The binder, an antibody Fv, covered two helical stretches and the neighbouring loops and strand of a DUF3343 domain-containing protein from Sedimentibacter. This surface mixes exposed hydrophobic side chains with lysines and other polar residues.

Target sequence: MVYYVLFNDVDNGMKLYNLLKSAKIAVTIAPAPREASKCCGISLLFKNKEDIPFIQECITNNNIEINKIFETESKINPKRDKFC

Starting antibody: VH: QVQLVQSGAEVKKPGASVKVSCKGSGYTFKDSLLHWVRQAPGQRLEWIGEIRVASGIARYNQKFKGRVTLTVDISASTAYMELSSLRSEDTAVYYCARFDLRHPDTFIWGQGTLVTVSS VL: DVVMTQSPLSLPVTPGEPASISCRSSQSELDEDDQIVVNWYLQKPGQSPQLLIYGNEFRGSGVPDRFSGSGSGTDFTLKISRVEAEDVGVYYCMQPDLDSDTFGQGTKVEIK

All structures and outcomes here were computed, and none was checked by experiment. HC and LC mark the antibody's heavy and light chains, and residues without a chain label belong to the target. Numbering runs sequentially along each chain. Each trial was compared with the parent sequence, meaning the best design up to that point.

## Trial 1

HC R52→N with LC L98→Y was predicted to bind far worse. LC L98 in CDR-L3 had rested against A26, while HC R52 in CDR-H2 only grazed K24, D51 and F54. The variant could not be placed reliably on the target. Tyrosine may have been too bulky beside A26, or the arginine's charge may have mattered near D51, but the effects could not be separated. Neither mutation was kept.

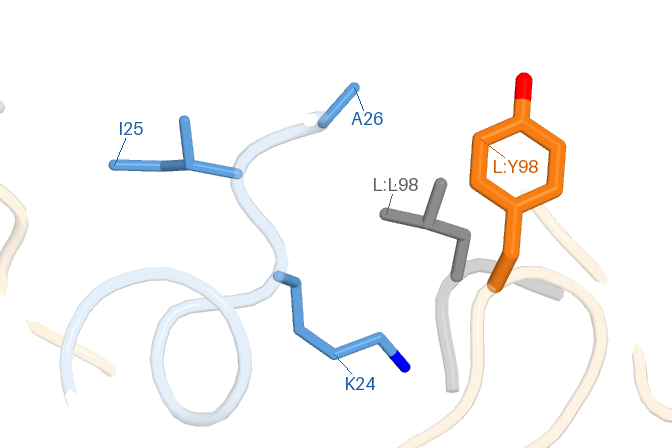
LC L98→Y laid onto the parent's pose, with the old side chain gray, the new one orange, and target K24, I25 and A26 blue. Throughout, dashed lines are the polar contacts of just the one model drawn; a bond that most other predictions lack is treated as absent in the text.

## Trial 2

With LC D34→W and LC Y54→F, predicted affinity decreased. LC D34 had formed a hydrogen bond to Y17 and a salt bridge with K21, and tryptophan traded these for packing on I29. K21 also lost its bonds to LC Q35 and LC D97. At framework position LC 54, phenylalanine still covered L19 and S22 but lacked the hydroxyl that had bonded to N62. The added packing apparently did not repay the polar losses, and the parent sequence stayed.

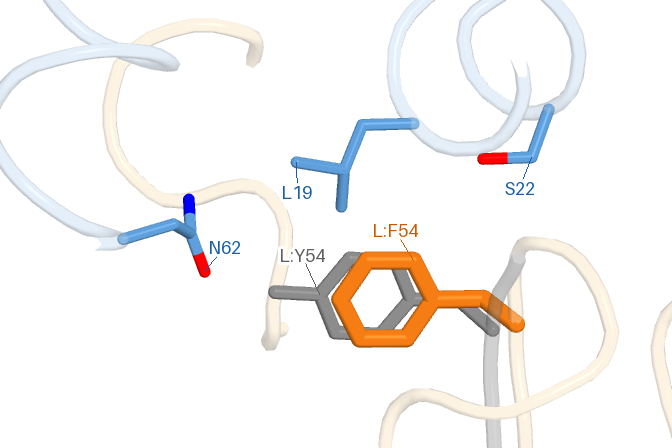
LC Y54→F beside target L19, S22 and N62.

## Trial 3

LC V37→F plus LC F58→Y was expected to hurt badly and was dropped. LC V37 had nestled against N18, K21 and S22, and LC F58 had lain on K15 and L19 of the same helix. No dependable complex emerged. A phenyl ring may not have fitted the valine's space, although the new hydroxyl at LC 58 could also have contributed.

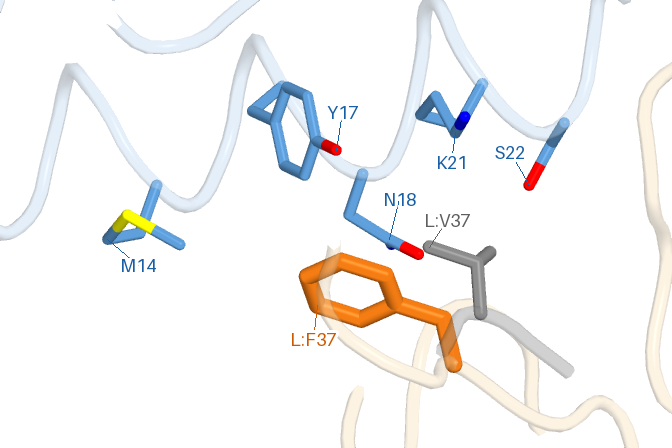
LC V37→F with target M14, Y17, N18, K21 and S22.

## Trial 4

The pairing of HC H103→L and LC G55→W was expected to reduce affinity. Leucine gave up the histidine's hydrogen bond to N61 and found no lasting contact. The tryptophan in CDR-L2 packed against N18 and L19 and bonded to S22, where glycine had hardly reached the target. Meanwhile, HC R102 lost its packing on F54 and E57, and HC D31 came near the like-charged E57. Gains on one helix seemed to come at the other's expense, and the pair was discarded.

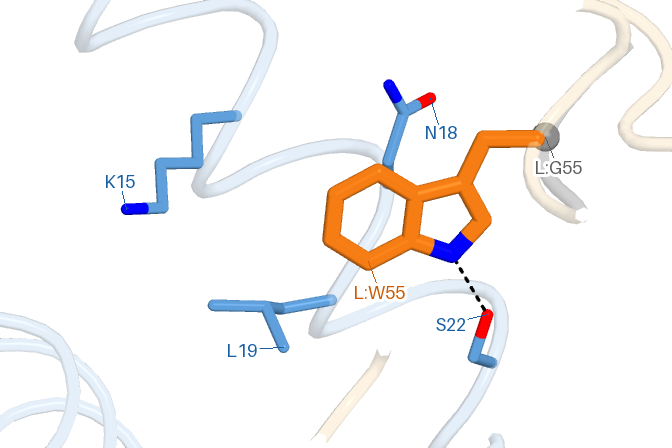
LC G55→W near target K15, N18, L19 and S22, with the old binder laid onto the new pose.

## Trial 5

LC D33→F and LC V37→N together were predicted to be strongly deleterious. LC D33 had packed on I29 and paired with it backbone to backbone, tying CDR-L1 to the target's strand. The variant had no trustworthy pose. Phenylalanine might have disturbed that pairing, or asparagine might have put an unsatisfied amide into the valine's close fit against the helix. The starting design remained the parent sequence.

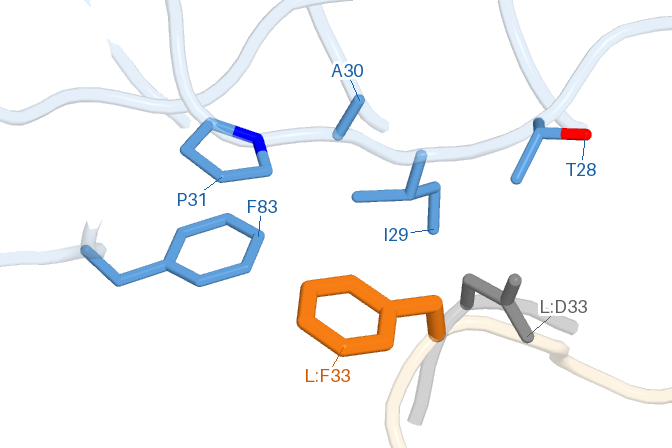
LC D33→F alongside target T28, I29, A30, P31 and F83.

## Trial 6

HC F107→M with LC D33→N was predicted to bind better. The asparagine kept the backbone pairing with I29, added a hydrogen bond to that residue's backbone and packed on T28, while LC V37 lost its packing on S22. Unlike aspartate, asparagine has a side chain that can donate a hydrogen bond, which plausibly suited an exposed strand. HC 107 had no steady contact before or after, though an indirect effect was possible. Both mutations entered the parent sequence.

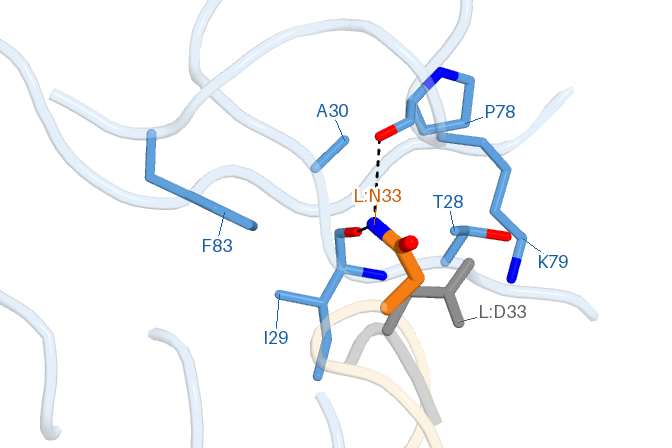
LC D33→N among target T28, I29, A30, P78, K79 and F83.

## Trial 7

After LC Q35→I and LC G55→L, predicted affinity fell sharply. LC Q35 had packed on M14, Y17 and I29 while its backbone bonded to Y17 and K21, and LC G55 had just brushed N18 and S22. With no reliable structure for the variant, the cause was uncertain. A β-branched isoleucine could have distorted CDR-L1, or leucine could have crowded the helix. Neither was carried forward.

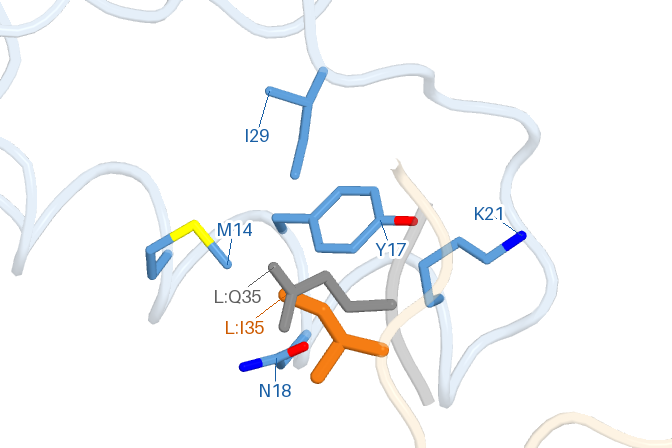
LC Q35→I with target M14, Y17, N18, K21 and I29.

## Trial 8

LC I36→D plus LC N39→S was expected to reduce affinity greatly and was rejected. The aspartate lost the isoleucine's faint contact with K21, and LC 39 only skimmed S22 with either side chain. The larger losses lay elsewhere: the backbone pairing of LC N33 with I29 and the salt bridge from LC D97 to K21 disappeared, although LC Q35 gained a hydrogen bond to N18. One or both mutated positions may have helped hold the loops in shape.

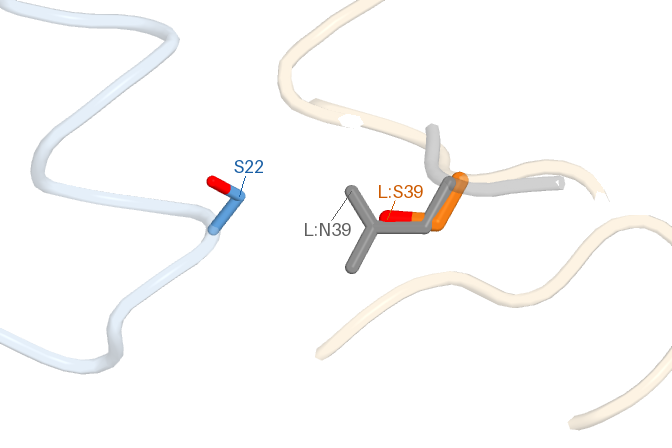
LC N39→S next to target S22.

## Trial 9

A variant carrying HC L33→E and LC N56→Y was predicted to bind much worse. HC L33 had packed on K24, and LC N56 had lightly touched N18. No convincing binding mode was found. Glutamate beside a lysine can look attractive, but K24 already had salt bridges with HC E50 and LC D101, so another acid may have crowded like charges while removing hydrophobic cover. The tyrosine's bulk was another possible cause. Both were dropped.

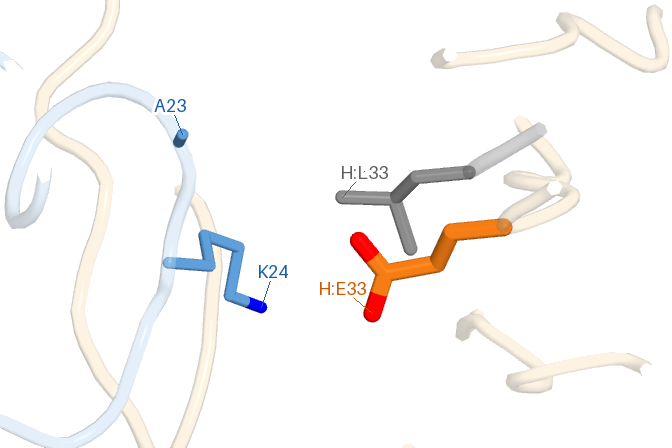
HC L33→E beside target A23 and K24.

## Trial 10

HC A54→I and LC D34→E were predicted to be neutral as a pair, leaving the parent sequence unchanged. HC 54 made no steady contact in either form. The longer glutamate lost the aspartate's bonds to Y17 and K21 and merely grazed Y17 and I29. Those bonds may have been worth less than they looked, unless the isoleucine compensated in a way the contacts did not show.

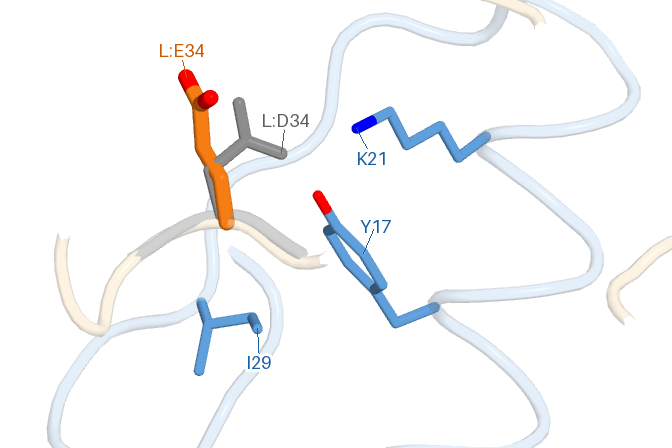
LC D34→E near target Y17, K21 and I29.

## Trial 11

With HC P104→L and LC Q35→K, predicted affinity increased. Proline had touched only C58, whereas leucine reached both A23 and C58, plausibly filling a hydrophobic patch between the helices. Lysine retained the backbone bonds to Y17 and K21 and the packing on Y17, but let go of M14 and I29. Elsewhere, HC D31 gained packing on F54 and LC V37 on Y17 and S22, while LC N33 left T28 and LC Y54 lost its bond to N62. Both mutations were adopted, with their separate contributions unknown.

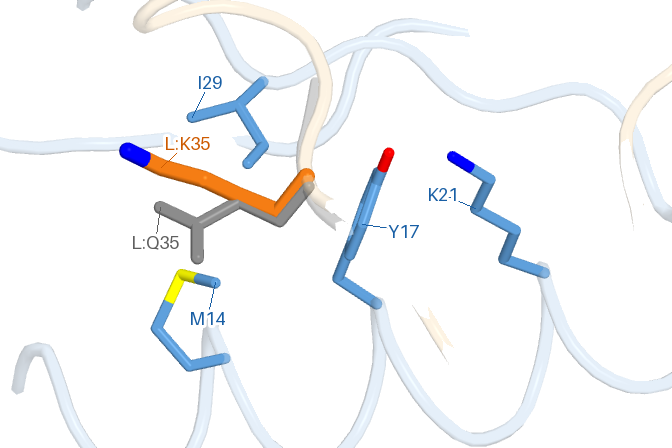
LC Q35→K with target M14, Y17, K21 and I29.

## Trial 12

HC H103→N combined with LC P96→A was expected to hurt. Histidine and asparagine alike barely reached N61. LC P96 had packed on S22, whereas alanine only brushed K21, S22 and K24, and LC L98 gained contact with K24. A looser fit over S22 or an altered CDR-H3 could have been responsible, but these small shifts did not clearly explain the result. The parent sequence was retained.

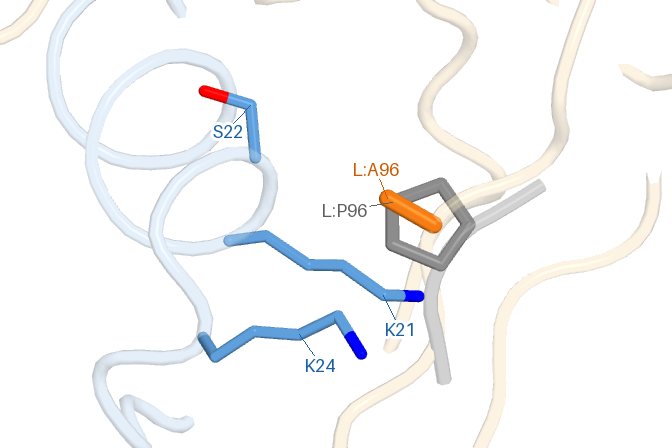
LC P96→A beside target K21, S22 and K24.

## Trial 13

LC G55→V with LC S100→Q was predicted to be highly deleterious and was set aside. Valine added packing on N18 and L19, and LC 100 stayed at the fringe of K24. Although LC N33 and HC L104 picked up contacts, LC N33 lost its backbone pairing with I29, and LC K35 lost its hold on Y17. A side chain at LC 55 may have nudged the helix out of register with CDR-L1, consistent with the setbacks involving tryptophan and leucine there.

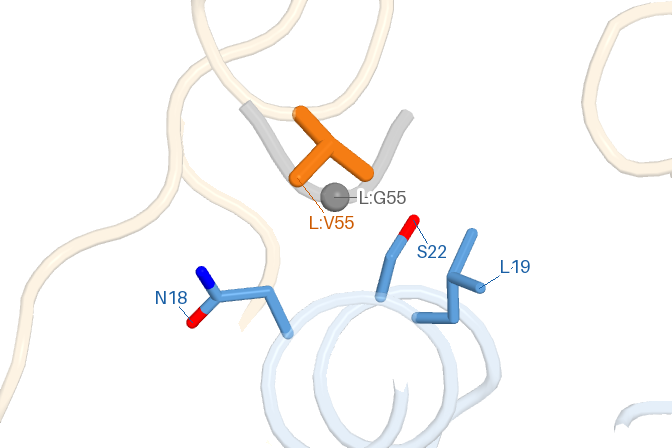
LC G55→V facing target N18, L19 and S22.

## Trial 14

The reversion LC K35→Q, together with LC P96→A, left predicted affinity about the same. Glutamine kept the backbone bonds to Y17 and K21, regained M14 and bonded to N18. Alanine loosened the contact with S22, and LC N39 lost its hydrogen bond to the S22 backbone. These changes may have cancelled out, or each may have been minor. Neither mutation was kept.

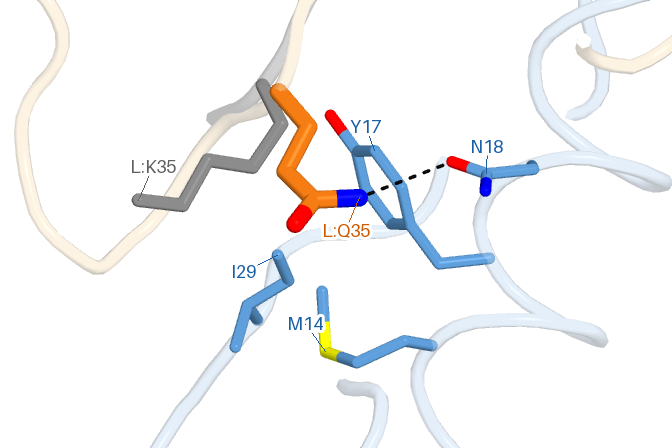
LC K35→Q with target M14, Y17, N18 and I29.

## Trial 15

HC T106→D plus LC P96→A was expected to make little difference, and the parent sequence stood. HC 106 had no stable contact either way, and this time alanine preserved the packing on S22. HC H35 gained packing on K24, and HC H103 bonded to N61. Tolerance of LC A96 here and in trial 14 pointed toward HC H103→N as the likelier liability in trial 12, though it was not tested alone.

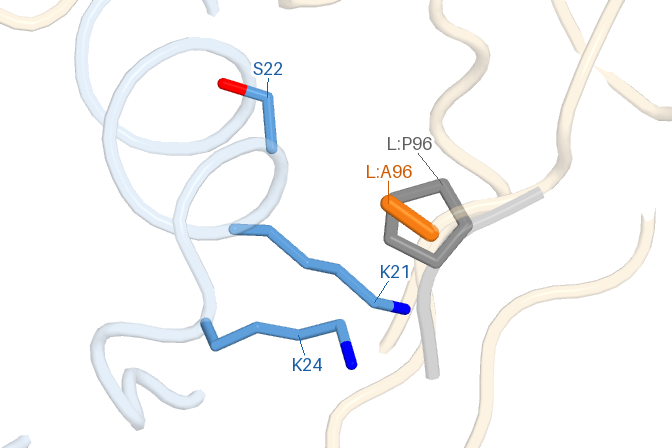
LC P96→A near target K21, S22 and K24.

## Trial 16

HC T106→D with LC K35→R was predicted to be neutral and was not adopted. HC D106 again made no lasting contact. Arginine spread across M14, Y17 and I29 and kept the backbone bonds to Y17 and K21. Glutamine, lysine and arginine all supported those bonds, suggesting that backbone placement mattered more at LC 35 than extra side-chain packing.

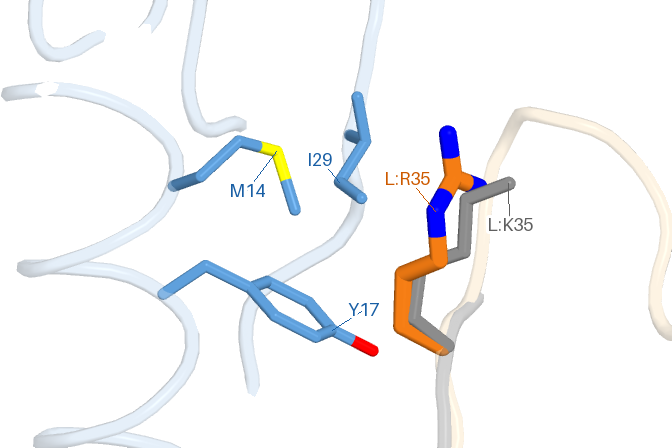
LC K35→R alongside target M14, Y17 and I29.

## Trial 17

For LC E32→P and LC P96→A, predicted affinity was essentially unchanged. The new proline gave up the glutamate's packing on F83 and only grazed I29, while alanine still rested on S22. HC L104 gained contact with L20 and LC N33 with I29, perhaps offsetting the loss. The parent sequence stayed as it was.

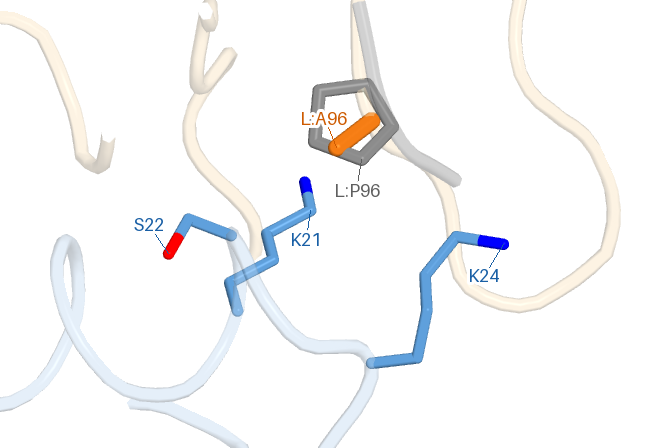
LC P96→A with target K21, S22 and K24.

## Trial 18

HC A54→I together with HC F99→L was expected to enhance affinity, and both were kept. Leucine packed on A23 as phenylalanine had, and isoleucine just reached target E50, so the contacts offered little explanation. The smaller leucine may have fitted more comfortably against A23. HC A54→I had been part of a neutral pair in trial 10, but its partner and parent sequence differed there, so the credit could not be assigned.

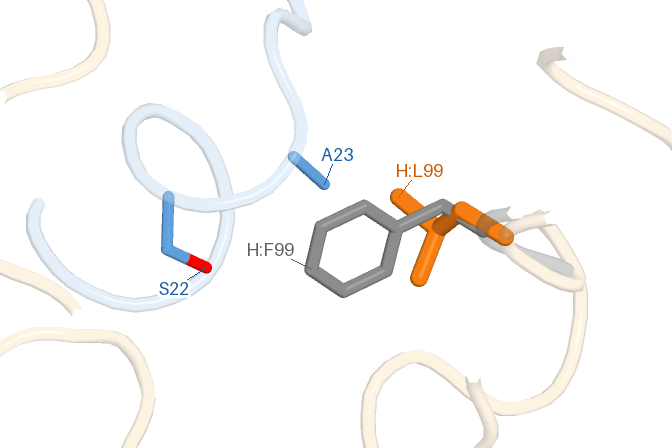
HC F99→L beside target S22 and A23.

## The resulting design

The best design came from trial 18 and was predicted to bind far better than the start. It carried HC A54→I, HC F99→L, HC P104→L, HC F107→M, LC D33→N and LC Q35→K, and its interface was modelled with confidence.

Final antibody: VH: QVQLVQSGAEVKKPGASVKVSCKGSGYTFKDSLLHWVRQAPGQRLEWIGEIRVISGIARYNQKFKGRVTLTVDISASTAYMELSSLRSEDTAVYYCARLDLRHLDTMIWGQGTLVTVSS VL: DVVMTQSPLSLPVTPGEPASISCRSSQSELDENDKIVVNWYLQKPGQSPQLLIYGNEFRGSGVPDRFSGSGSGTDFTLKISRVEAEDVGVYYCMQPDLDSDTFGQGTKVEIK

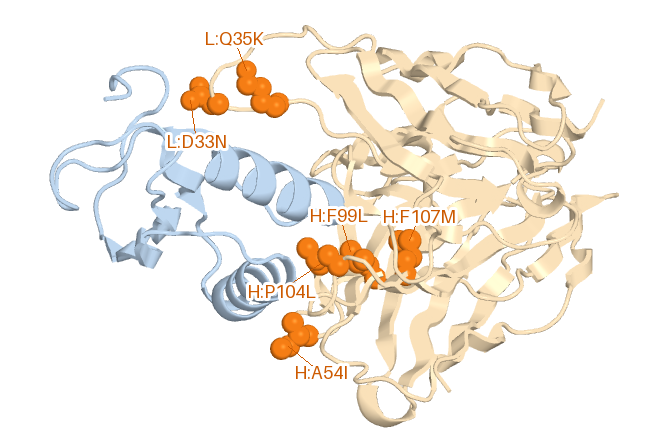
The whole final complex, with the target pale blue, the binder pale orange and side chains that differ from the start as orange spheres.

On the heavy chain, the predictions favored leucines at HC 99 and HC 104 over the A23 and C58 patch, with HC L101 and HC R102 covering F54. Charges were complementary: HC R52 met D51, HC R102 met E57, LC D97 met K21 and LC D31 met K79. K24 was held by the acids HC E50 and LC D101, with hydrophobic cover from HC L33.

On the light chain, they favored an amide at LC 33 to bond with the I29 backbone, and a long, flexible polar residue at LC 35 whose backbone could engage Y17 and K21. A compact LC V37 and the aromatic LC Y54 and LC F58 lay along the helix from K15 to S22, with LC N39 bonded to its end.

Because mutations came in pairs, the warnings are inferences. The most consistent was to leave LC 55 as glycine. The predictions also argued against an aromatic or polar replacement for LC V37, another acid at HC 33, replacing HC H103, and altering LC I36 and LC N39 together. They favored added packing only when CDR-L1 stayed paired with I29 and CDR-H3 stayed seated on F54 and E57.